Changes to an antibody Fv against a DUF4180 domain-containing protein from Eubacteriales

Target sequence: MNIVNNERQPVAVIDPATRFLSVQDILDAMVTAQYSNNCGGLVIYSESLGEAFFDLRSGYAGEVLQKFSNYDMKLAVIGDFGHCKSRSLRDFVRECNRGNRVFFKPSLEAGLQALAVL

Starting heavy chain (HC) and light chain (LC) variable domains, each numbered sequentially: VH: EVQLVQSGAEVKKPGESLKISCKGSGYTYTSDLIGWVRQMPGKGLEWMGIILISYGNARYSPSFQGQVTISADKSISTAYLQWSSLKASDTAMYYCARIVLRASGGDEIIWGQGTMVTVSS VL: DIQMTQSPSTLSASVGDRVTITCRASQSKTSYVAWYQQRPGKAPKLLIYKASTLASGVPSRFSGSGSGTEFTLTISSLQPDDFATYYCQHFKLRRGTMTFGQGTKVEIK

Predicted starting complex, target first:
């Protein structure tokens, strides 16, 4: 992982070539970023995530978000969310982006800026 | 209930060194944090420090900074607590606790059975 | 760092009583809080984690609640097996820090 300072805190940026095969893999990355590098935020590219993360019925995204909330960690997911066909996914992305915990952004720069909030 | 396996009881003299161990069964992971807890006879639980096994970074309670060394061997999923020179006041029960962030279902905190350390002339 | 203060330090109750143990944090914020039972001569046993989540195998008479600065462990109907000392615990992953309350000894009449 690559550590980037966004003026407010260290942020861990995960290489887009990384593949998270399970929710547990994401939590392991969160622990490493937070404990080893004192990061307050994590950036994951959407291509690192499986389709189950974006299928809200799987519960994967919900579980990830719950864990990040429980451990006071922010998450930015980088990808093209303007082409979502699912209304439930679009509403979920919009609601997350209105909050202060998890963000879905089109670029690394936008993601890092979102993770600098509070 | 599955427990971490700690090394056996120790009887030591002041000035001797000691290294006790806490071995996890079955897996080694980046999210596997081991904490050490002291309990003096008849007293409460005191946090000594914590280590992330996969990276070997130990952090200490202020009361124990410089008093003990916490280390790990990732290859055998084992954490260690070590004294260079024991004191009689080190007589206590020592527990390890494993904190594992789980994606679902399982308990996140598991305790070892304890290691009694007795330091006397 | 966050300090955790438990009350009461000792509690006497009868079988069937509702028992409440309070743990107060020195700072107001969302925290990871766990509760443990320790019987004499035994390692601590996890009862509650994340303030209110019941650990596997723990009887439903145990419950946890609270947020901010005040957290409670409740035993809805005290049983003979509940004679033990109880500890609250706070953990913060980012700092790698942890604190325990002083403990509450529950004595059954």

All structures and binding effects described here are predicted by computation, and none has been measured in a laboratory.

Mutant 1. Glutamine in place of HC Arg59, in CDR-H2, is disfavored by the calculation relative to the starting design, our first reference. Arginine both lies against target Tyr35 and hydrogen-bonds to its backbone. The shorter glutamine keeps the packing but loses the bond, perhaps for lack of reach. Farther away, HC Glu108 loses its salt bridge to target Lys67.

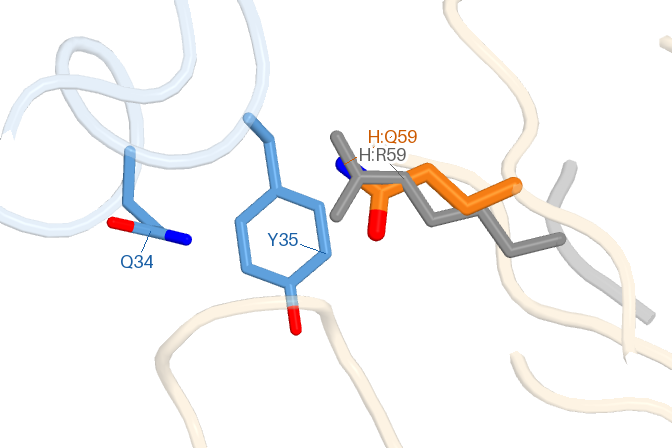
Glutamine in place of HC Arg59 near target Gln34 and Tyr35, with the old side chain gray, the new one orange and target residues blue. Dashes in these pictures mark polar contacts in a single prediction; the description keeps to bonds found in a majority of the models.

Mutant 2. Isoleucine in place of HC Ala58 (CDR-H2), together with asparagine in place of HC Ser104 (CDR-H3), is expected to reduce affinity. Ala58 only grazes target Tyr35, and isoleucine finds no lasting contact. The backbone hydrogen bond from position 104 to target Glu63 disappears, while HC Asp107 takes over the Lys67 salt bridge from HC Glu108. The loop may have shifted, but neither change can be singled out.

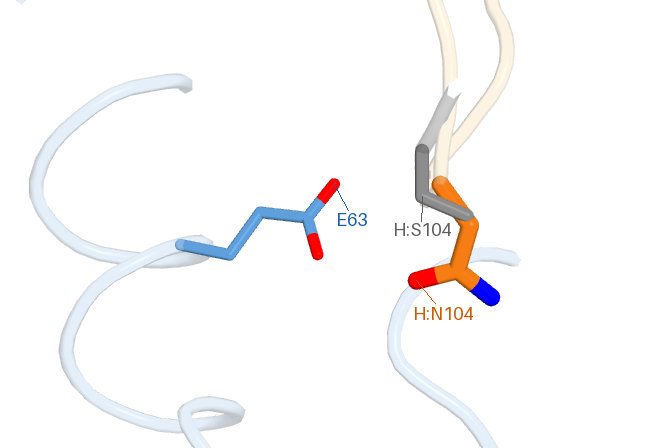
Asparagine in place of HC Ser104, shown with target Glu63.

Mutant 3. With tryptophan in place of HC Leu33 (CDR-H1) and isoleucine in place of HC Ala58, the Fv is predicted to bind far more weakly. Leu33 rests against target Tyr35, but the mutant has no reliable bound structure to compare. Ile58 did less harm in mutant 2, so suspicion falls on tryptophan, whose fused rings may be too large here.

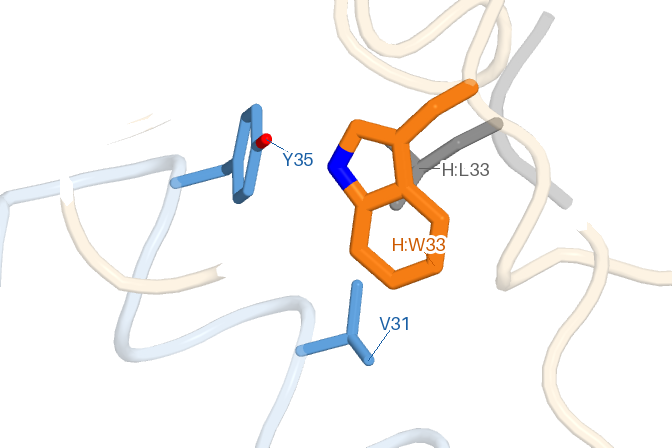
Tryptophan in place of HC Leu33, beside target Val31 and Tyr35.

Mutant 4. Tyrosine in place of HC Leu33, combined with phenylalanine in place of HC Arg59, is inferior by the score. Tyr33 keeps the contact with target Tyr35 and extends to Val31, so a single ring can apparently fit. Phe59 also meets Tyr35 but cannot donate arginine's hydrogen bond. That loss echoes mutant 1, and the result need not count against a ring at position 33.

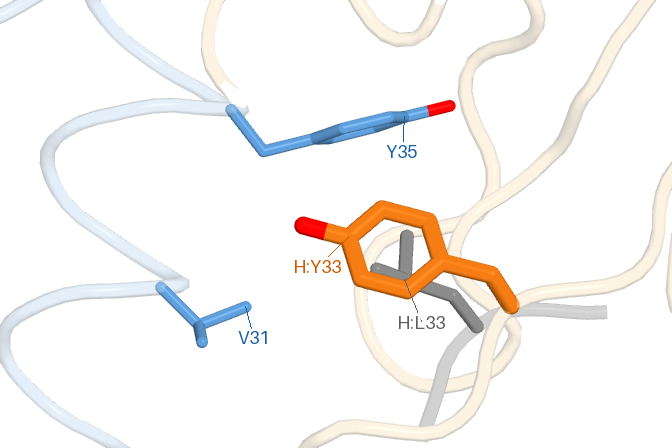
Tyrosine in place of HC Leu33, with target Val31 and Tyr35.

Mutant 5. Leucine in place of HC Arg102 (CDR-H3) and glycine in place of LC Arg94 (CDR-L3) are expected to make a weaker binder. Position 102 bonds to target Lys67 through its own backbone, which leucine preserves. Arg94, however, hydrogen-bonds to target Gln9 and Asn38 and lies along Gln34 and Asn38. Glycine offers only a backbone bond to target Tyr35, making it the likelier cause.

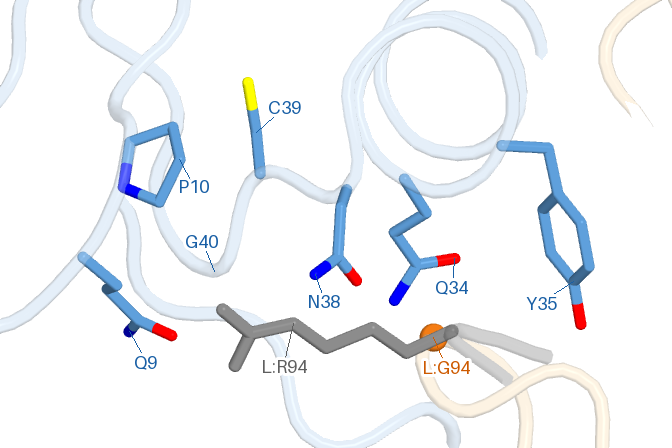
Glycine in place of LC Arg94, among target Gln9, Gln34, Tyr35 and Asn38.

Mutant 6. The calculation strongly disfavors tyrosine in place of HC Ile50 (CDR-H2) paired with threonine in place of LC Leu93 (CDR-L3). In the reference, both positions press on target Tyr35, and Leu93 also covers Val31, Gln34 and Tyr71. The mutant cannot be placed on the target with confidence. Tyrosine could crowd the site, or the small, polar threonine could cover it poorly.

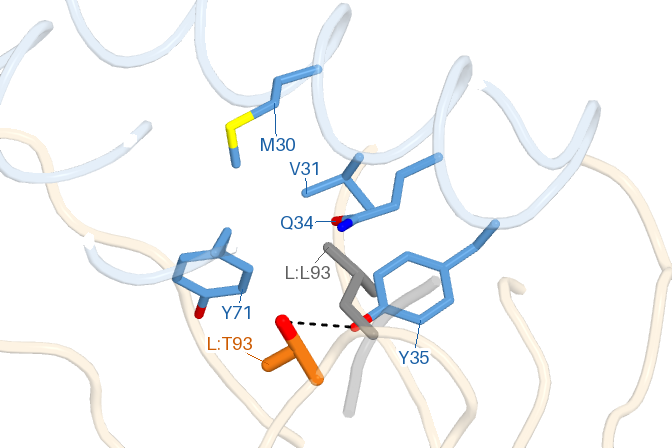
Threonine in place of LC Leu93, near target Val31, Gln34, Tyr35 and Tyr71.

Mutant 7. Phenylalanine in place of HC Tyr55 (CDR-H2), along with glutamine in place of LC Arg94, is predicted to weaken binding. The ring at 55 stays on target Thr32 without its hydroxyl and also reaches Ser36. Gln94 retains contact with target Gln34 and bonds to the Asp72 backbone, but gives up the bonds to Gln9 and Asn38. Again, losing arginine's long, hydrogen-donating side chain is a plausible cost.

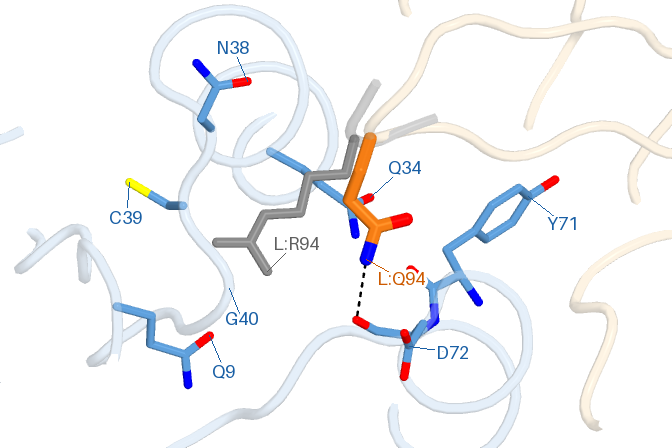
Glutamine in place of LC Arg94, with target Gln9, Gln34, Asn38 and Asp72.

Mutant 8. Arginine in place of HC Leu101 (CDR-H3), with glutamine in place of LC Arg94, is expected to reduce affinity sharply. No dependable model of the complex emerges, although mutant 7 yielded one with the same Gln94. This points toward position 101, where leucine sits against target Val31 and Tyr71. Burying a charge on that largely nonpolar surface would probably be costly.

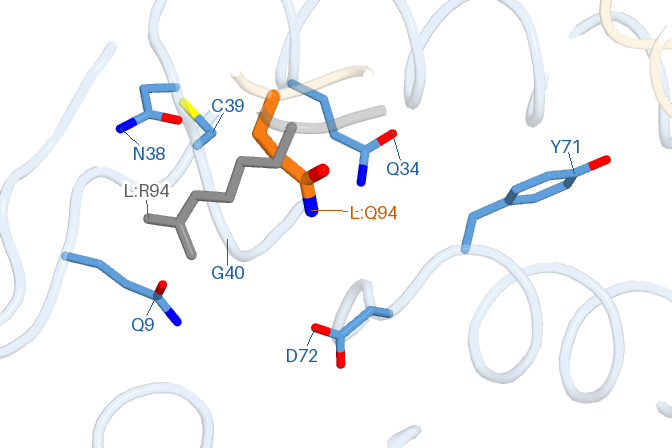
Glutamine in place of LC Arg94, shown near target Gln9, Gln34 and Asn38.

Mutant 9. Valine in place of HC Asn57 and phenylalanine in place of HC Arg59, both in CDR-H2, are disfavored by the calculation. Asn57 bonds to target Tyr35 through its own backbone, whereas valine scarcely reaches that residue. Phe59 again packs without hydrogen bonding, and HC Ile50 loses its backbone bond to Tyr35 too. Nonpolar contact seems a poor substitute for this polar network.

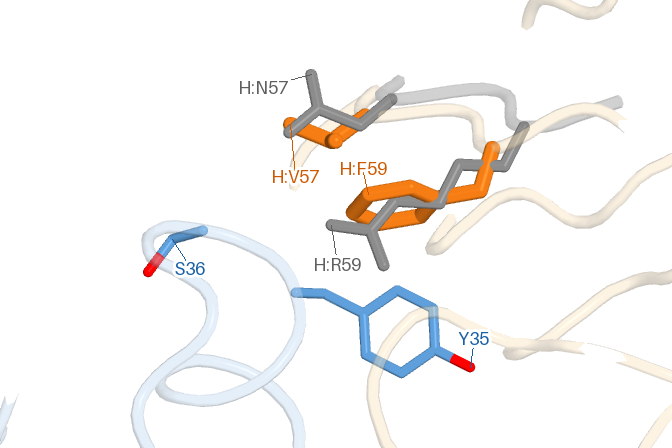
Phenylalanine in place of HC Arg59 and valine in place of HC Asn57, beside target Tyr35 and Ser36.

Mutant 10. Tryptophan in place of HC Leu52, in CDR-H2, is expected to give a much weaker binder. Leucine nestles against target Val31 and Tyr35, while the mutant's binding position is left uncertain. Because this is the only change, the effect belongs to tryptophan, most likely through excess bulk.

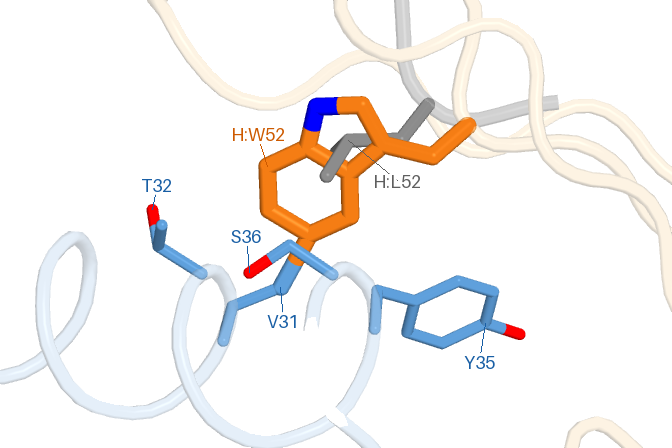
Tryptophan in place of HC Leu52, near target Val31, Thr32, Tyr35 and Ser36.

Mutant 11. With isoleucine in place of LC Leu93 and glycine in place of LC Arg95, both in CDR-L3, the Fv is predicted to bind more tightly. Ile93 covers less than leucine did, but stays on target Tyr35 and Tyr71 and adds a backbone hydrogen bond to Tyr35. Arg95 had no persistent contact, and glycine just brushes target Gln34 and Tyr35. Added flexibility may let the loop settle, though the credit cannot be divided. This mutant becomes the reference.

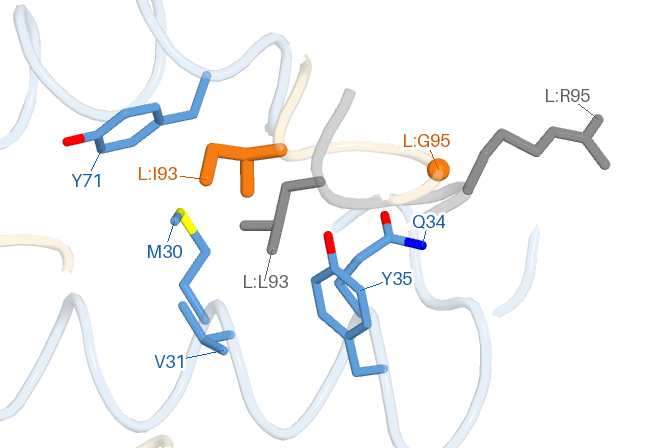
Isoleucine in place of LC Leu93 and glycine in place of LC Arg95, with target Val31, Gln34, Tyr35 and Tyr71.

Mutant 12. Lysine in place of LC Arg94 plus serine in place of LC Gly95 is inferior to the new reference by the score. In that reference, Arg94 bonds to target Gln9 and the Asp72 backbone and touches Met73. Lysine keeps the backbone bond and gains a salt bridge to Asp72, but loses Gln9 and Met73. Ser95 makes only glancing contact with target Tyr35. Positive charge alone may not replace arginine's broad guanidinium group, although serine could also restrict the loop.

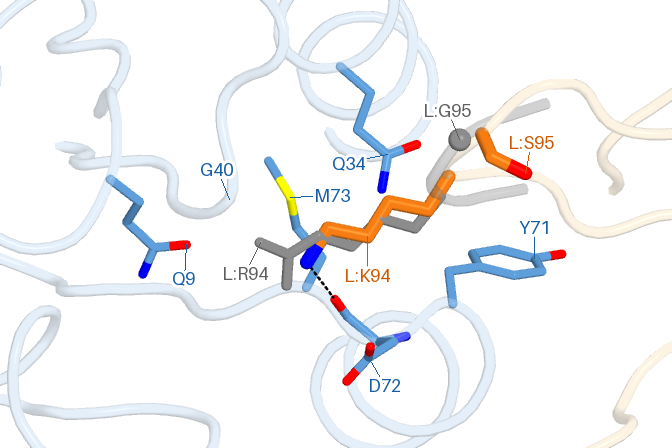
Lysine in place of LC Arg94 and serine in place of LC Gly95, near target Gln9, Asp72 and Met73.

Mutant 13. Histidine in place of HC Ile50 and methionine in place of HC Leu101 are together expected to reduce affinity. His50 adds hydrogen bonding to target Tyr35 while keeping isoleucine's packing. Met101 preserves leucine's contacts with target Val31 and Tyr71 and its backbone bond to Gln24. The contacts do not explain this result, a reminder that extra hydrogen bonds need not be a net gain.

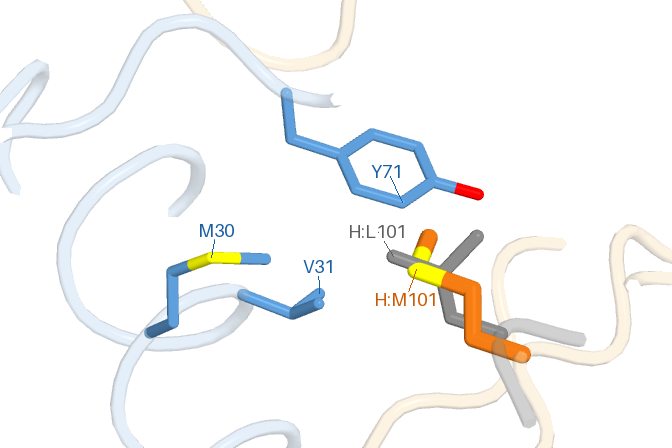
Methionine in place of HC Leu101, with target Met30, Val31 and Tyr71.

Mutant 14. Phenylalanine in place of HC Leu101 is favored by the calculation. Its partners are unchanged: target Val31 and Tyr71 for packing, and Gln24 for the backbone bond. A rigid aromatic ring may fill this nonpolar site better than leucine or methionine. LC Lys50 also no longer sits close to the like-charged target Lys67 in this model. Phe101 joins Ile93 and Gly95 in the reference.

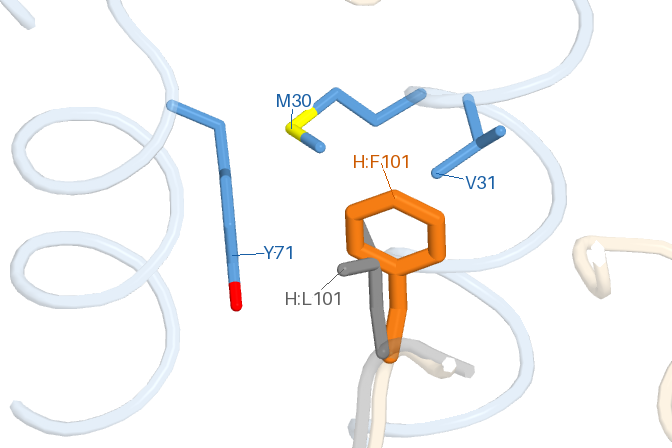
Phenylalanine in place of HC Leu101, beside target Met30, Val31 and Tyr71.

Mutant 15. Phenylalanine in place of HC Leu33, with leucine in place of LC Tyr32 (CDR-L1), is expected to enhance affinity. Phe33 spans target Val31 and Tyr35, as tyrosine did in mutant 4, while HC Phe101 lets go of Val31. Leu32 maintains the contact with target Tyr71, which LC Thr30 now touches too. Better sharing of the nonpolar surface is a plausible reason, but neither change is tested alone. Both enter the reference.

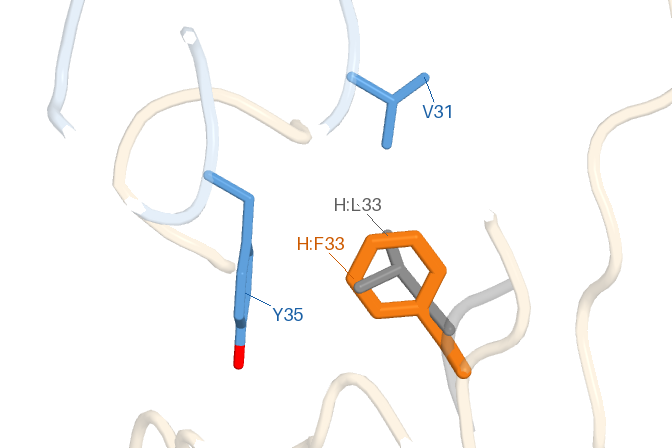
Phenylalanine in place of HC Leu33, against target Val31 and Tyr35.

Mutant 16. Arginine in place of HC Ser31 (CDR-H1) and tyrosine in place of HC Asp107 (CDR-H3) are far inferior by the score. Serine hydrogen-bonds to target Asp28 and touches Val31. Arginine lies against Asp28 without forming a salt bridge and bonds to target Thr32 instead. Position 107 only skims target Tyr71 either way, while HC Asn57 loses its packing on Tyr35 and its bond to Ser36. The larger residues may disturb the fit, though the contacts hardly account for so steep a drop.

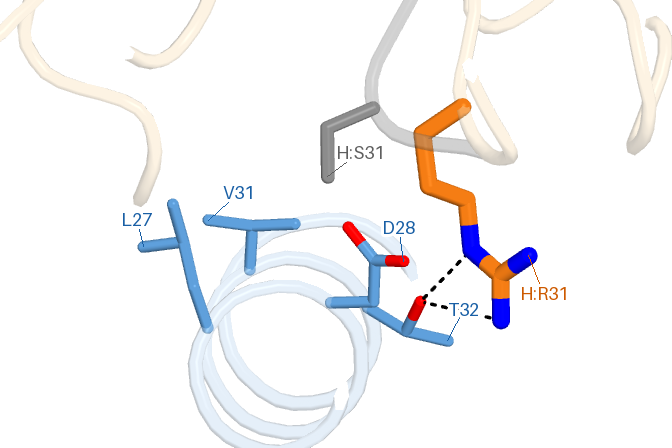
Arginine in place of HC Ser31, near target Leu27, Asp28, Val31 and Thr32.

Mutant 17. With arginine in place of HC Asn57 and alanine in place of HC Arg59, the Fv is predicted to bind more weakly. Both positions still bond to target Tyr35 through their own backbones. However, Arg57 loses asparagine's packing on Tyr35 and bonds to the backbone of target Ser36, and Ala59 cannot make arginine's side-chain bond to the Tyr35 backbone. Moving the arginine along the loop apparently does not preserve its role.

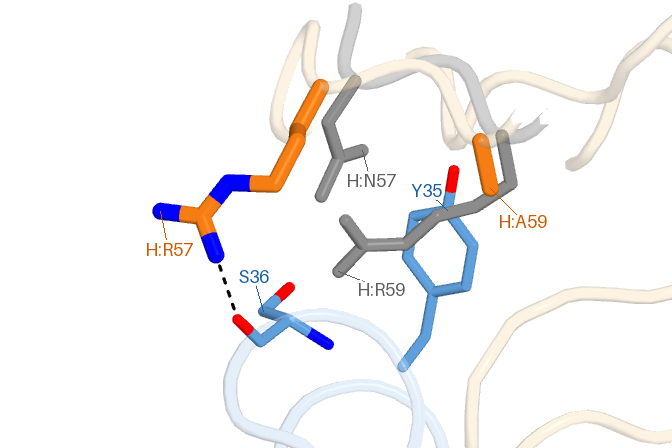
Arginine in place of HC Asn57 and alanine in place of HC Arg59, with target Tyr35 and Ser36.

Mutant 15 is the best design overall, carrying HC Phe33 and Phe101 and LC Leu32, Ile93 and Gly95. Its interface is modelled with confidence, and it is expected to be a much stronger binder than the starting Fv.

Final sequences: VH: EVQLVQSGAEVKKPGESLKISCKGSGYTYTSDFIGWVRQMPGKGLEWMGIILISYGNARYSPSFQGQVTISADKSISTAYLQWSSLKASDTAMYYCARIVFRASGGDEIIWGQGTMVTVSS VL: DIQMTQSPSTLSASVGDRVTITCRASQSKTSLVAWYQQRPGKAPKLLIYKASTLASGVPSRFSGSGSGTEFTLTISSLQPDDFATYYCQHFKIRGGTMTFGQGTKVEIK

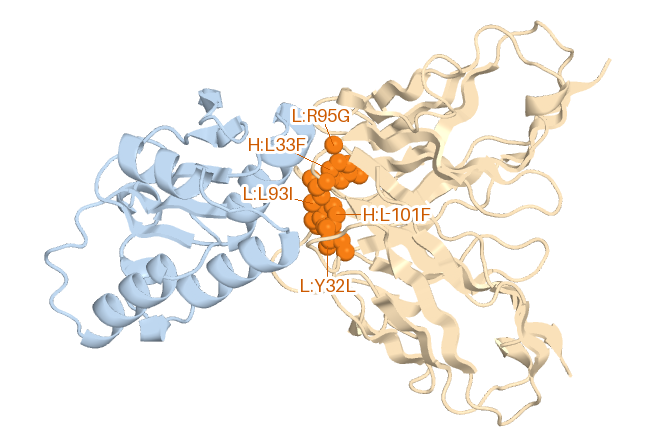
The final complex, with the target pale blue, the binder pale orange and side chains that differ from the start as orange spheres.

The predictions favor a binder that covers target Val31, Tyr35 and Tyr71 with well-fitted nonpolar side chains. Around Tyr35, that means phenylalanine at HC 33, isoleucine at HC 50, leucine at HC 52 and isoleucine at LC 93, the last accompanied by glycine at LC 95. HC Phe101 and LC Leu32 meet Tyr71. Of the changes carried forward, only Phe101 is supported by a test on its own.

Around this patch, the predictions favor keeping the original polar residues. HC Arg59 bonds to the backbone of target Tyr35, HC Asn57 to Tyr35 and Ser36, HC Ser31 to Asp28, and LC Arg94 to Gln9 and Asn38. Every mutant replacing either arginine is disfavored. The CDR-H3 backbone adds bonds to target Gln24 and Lys67.

The calculations argue most clearly against tryptophan at HC 52. From paired changes, they also caution against tryptophan at HC 33, arginine at HC 101, HC Tyr50 with LC Thr93, and HC Arg31 with HC Tyr107. The favored pattern is modest added bulk on the nonpolar patch with the surrounding hydrogen bonds left intact.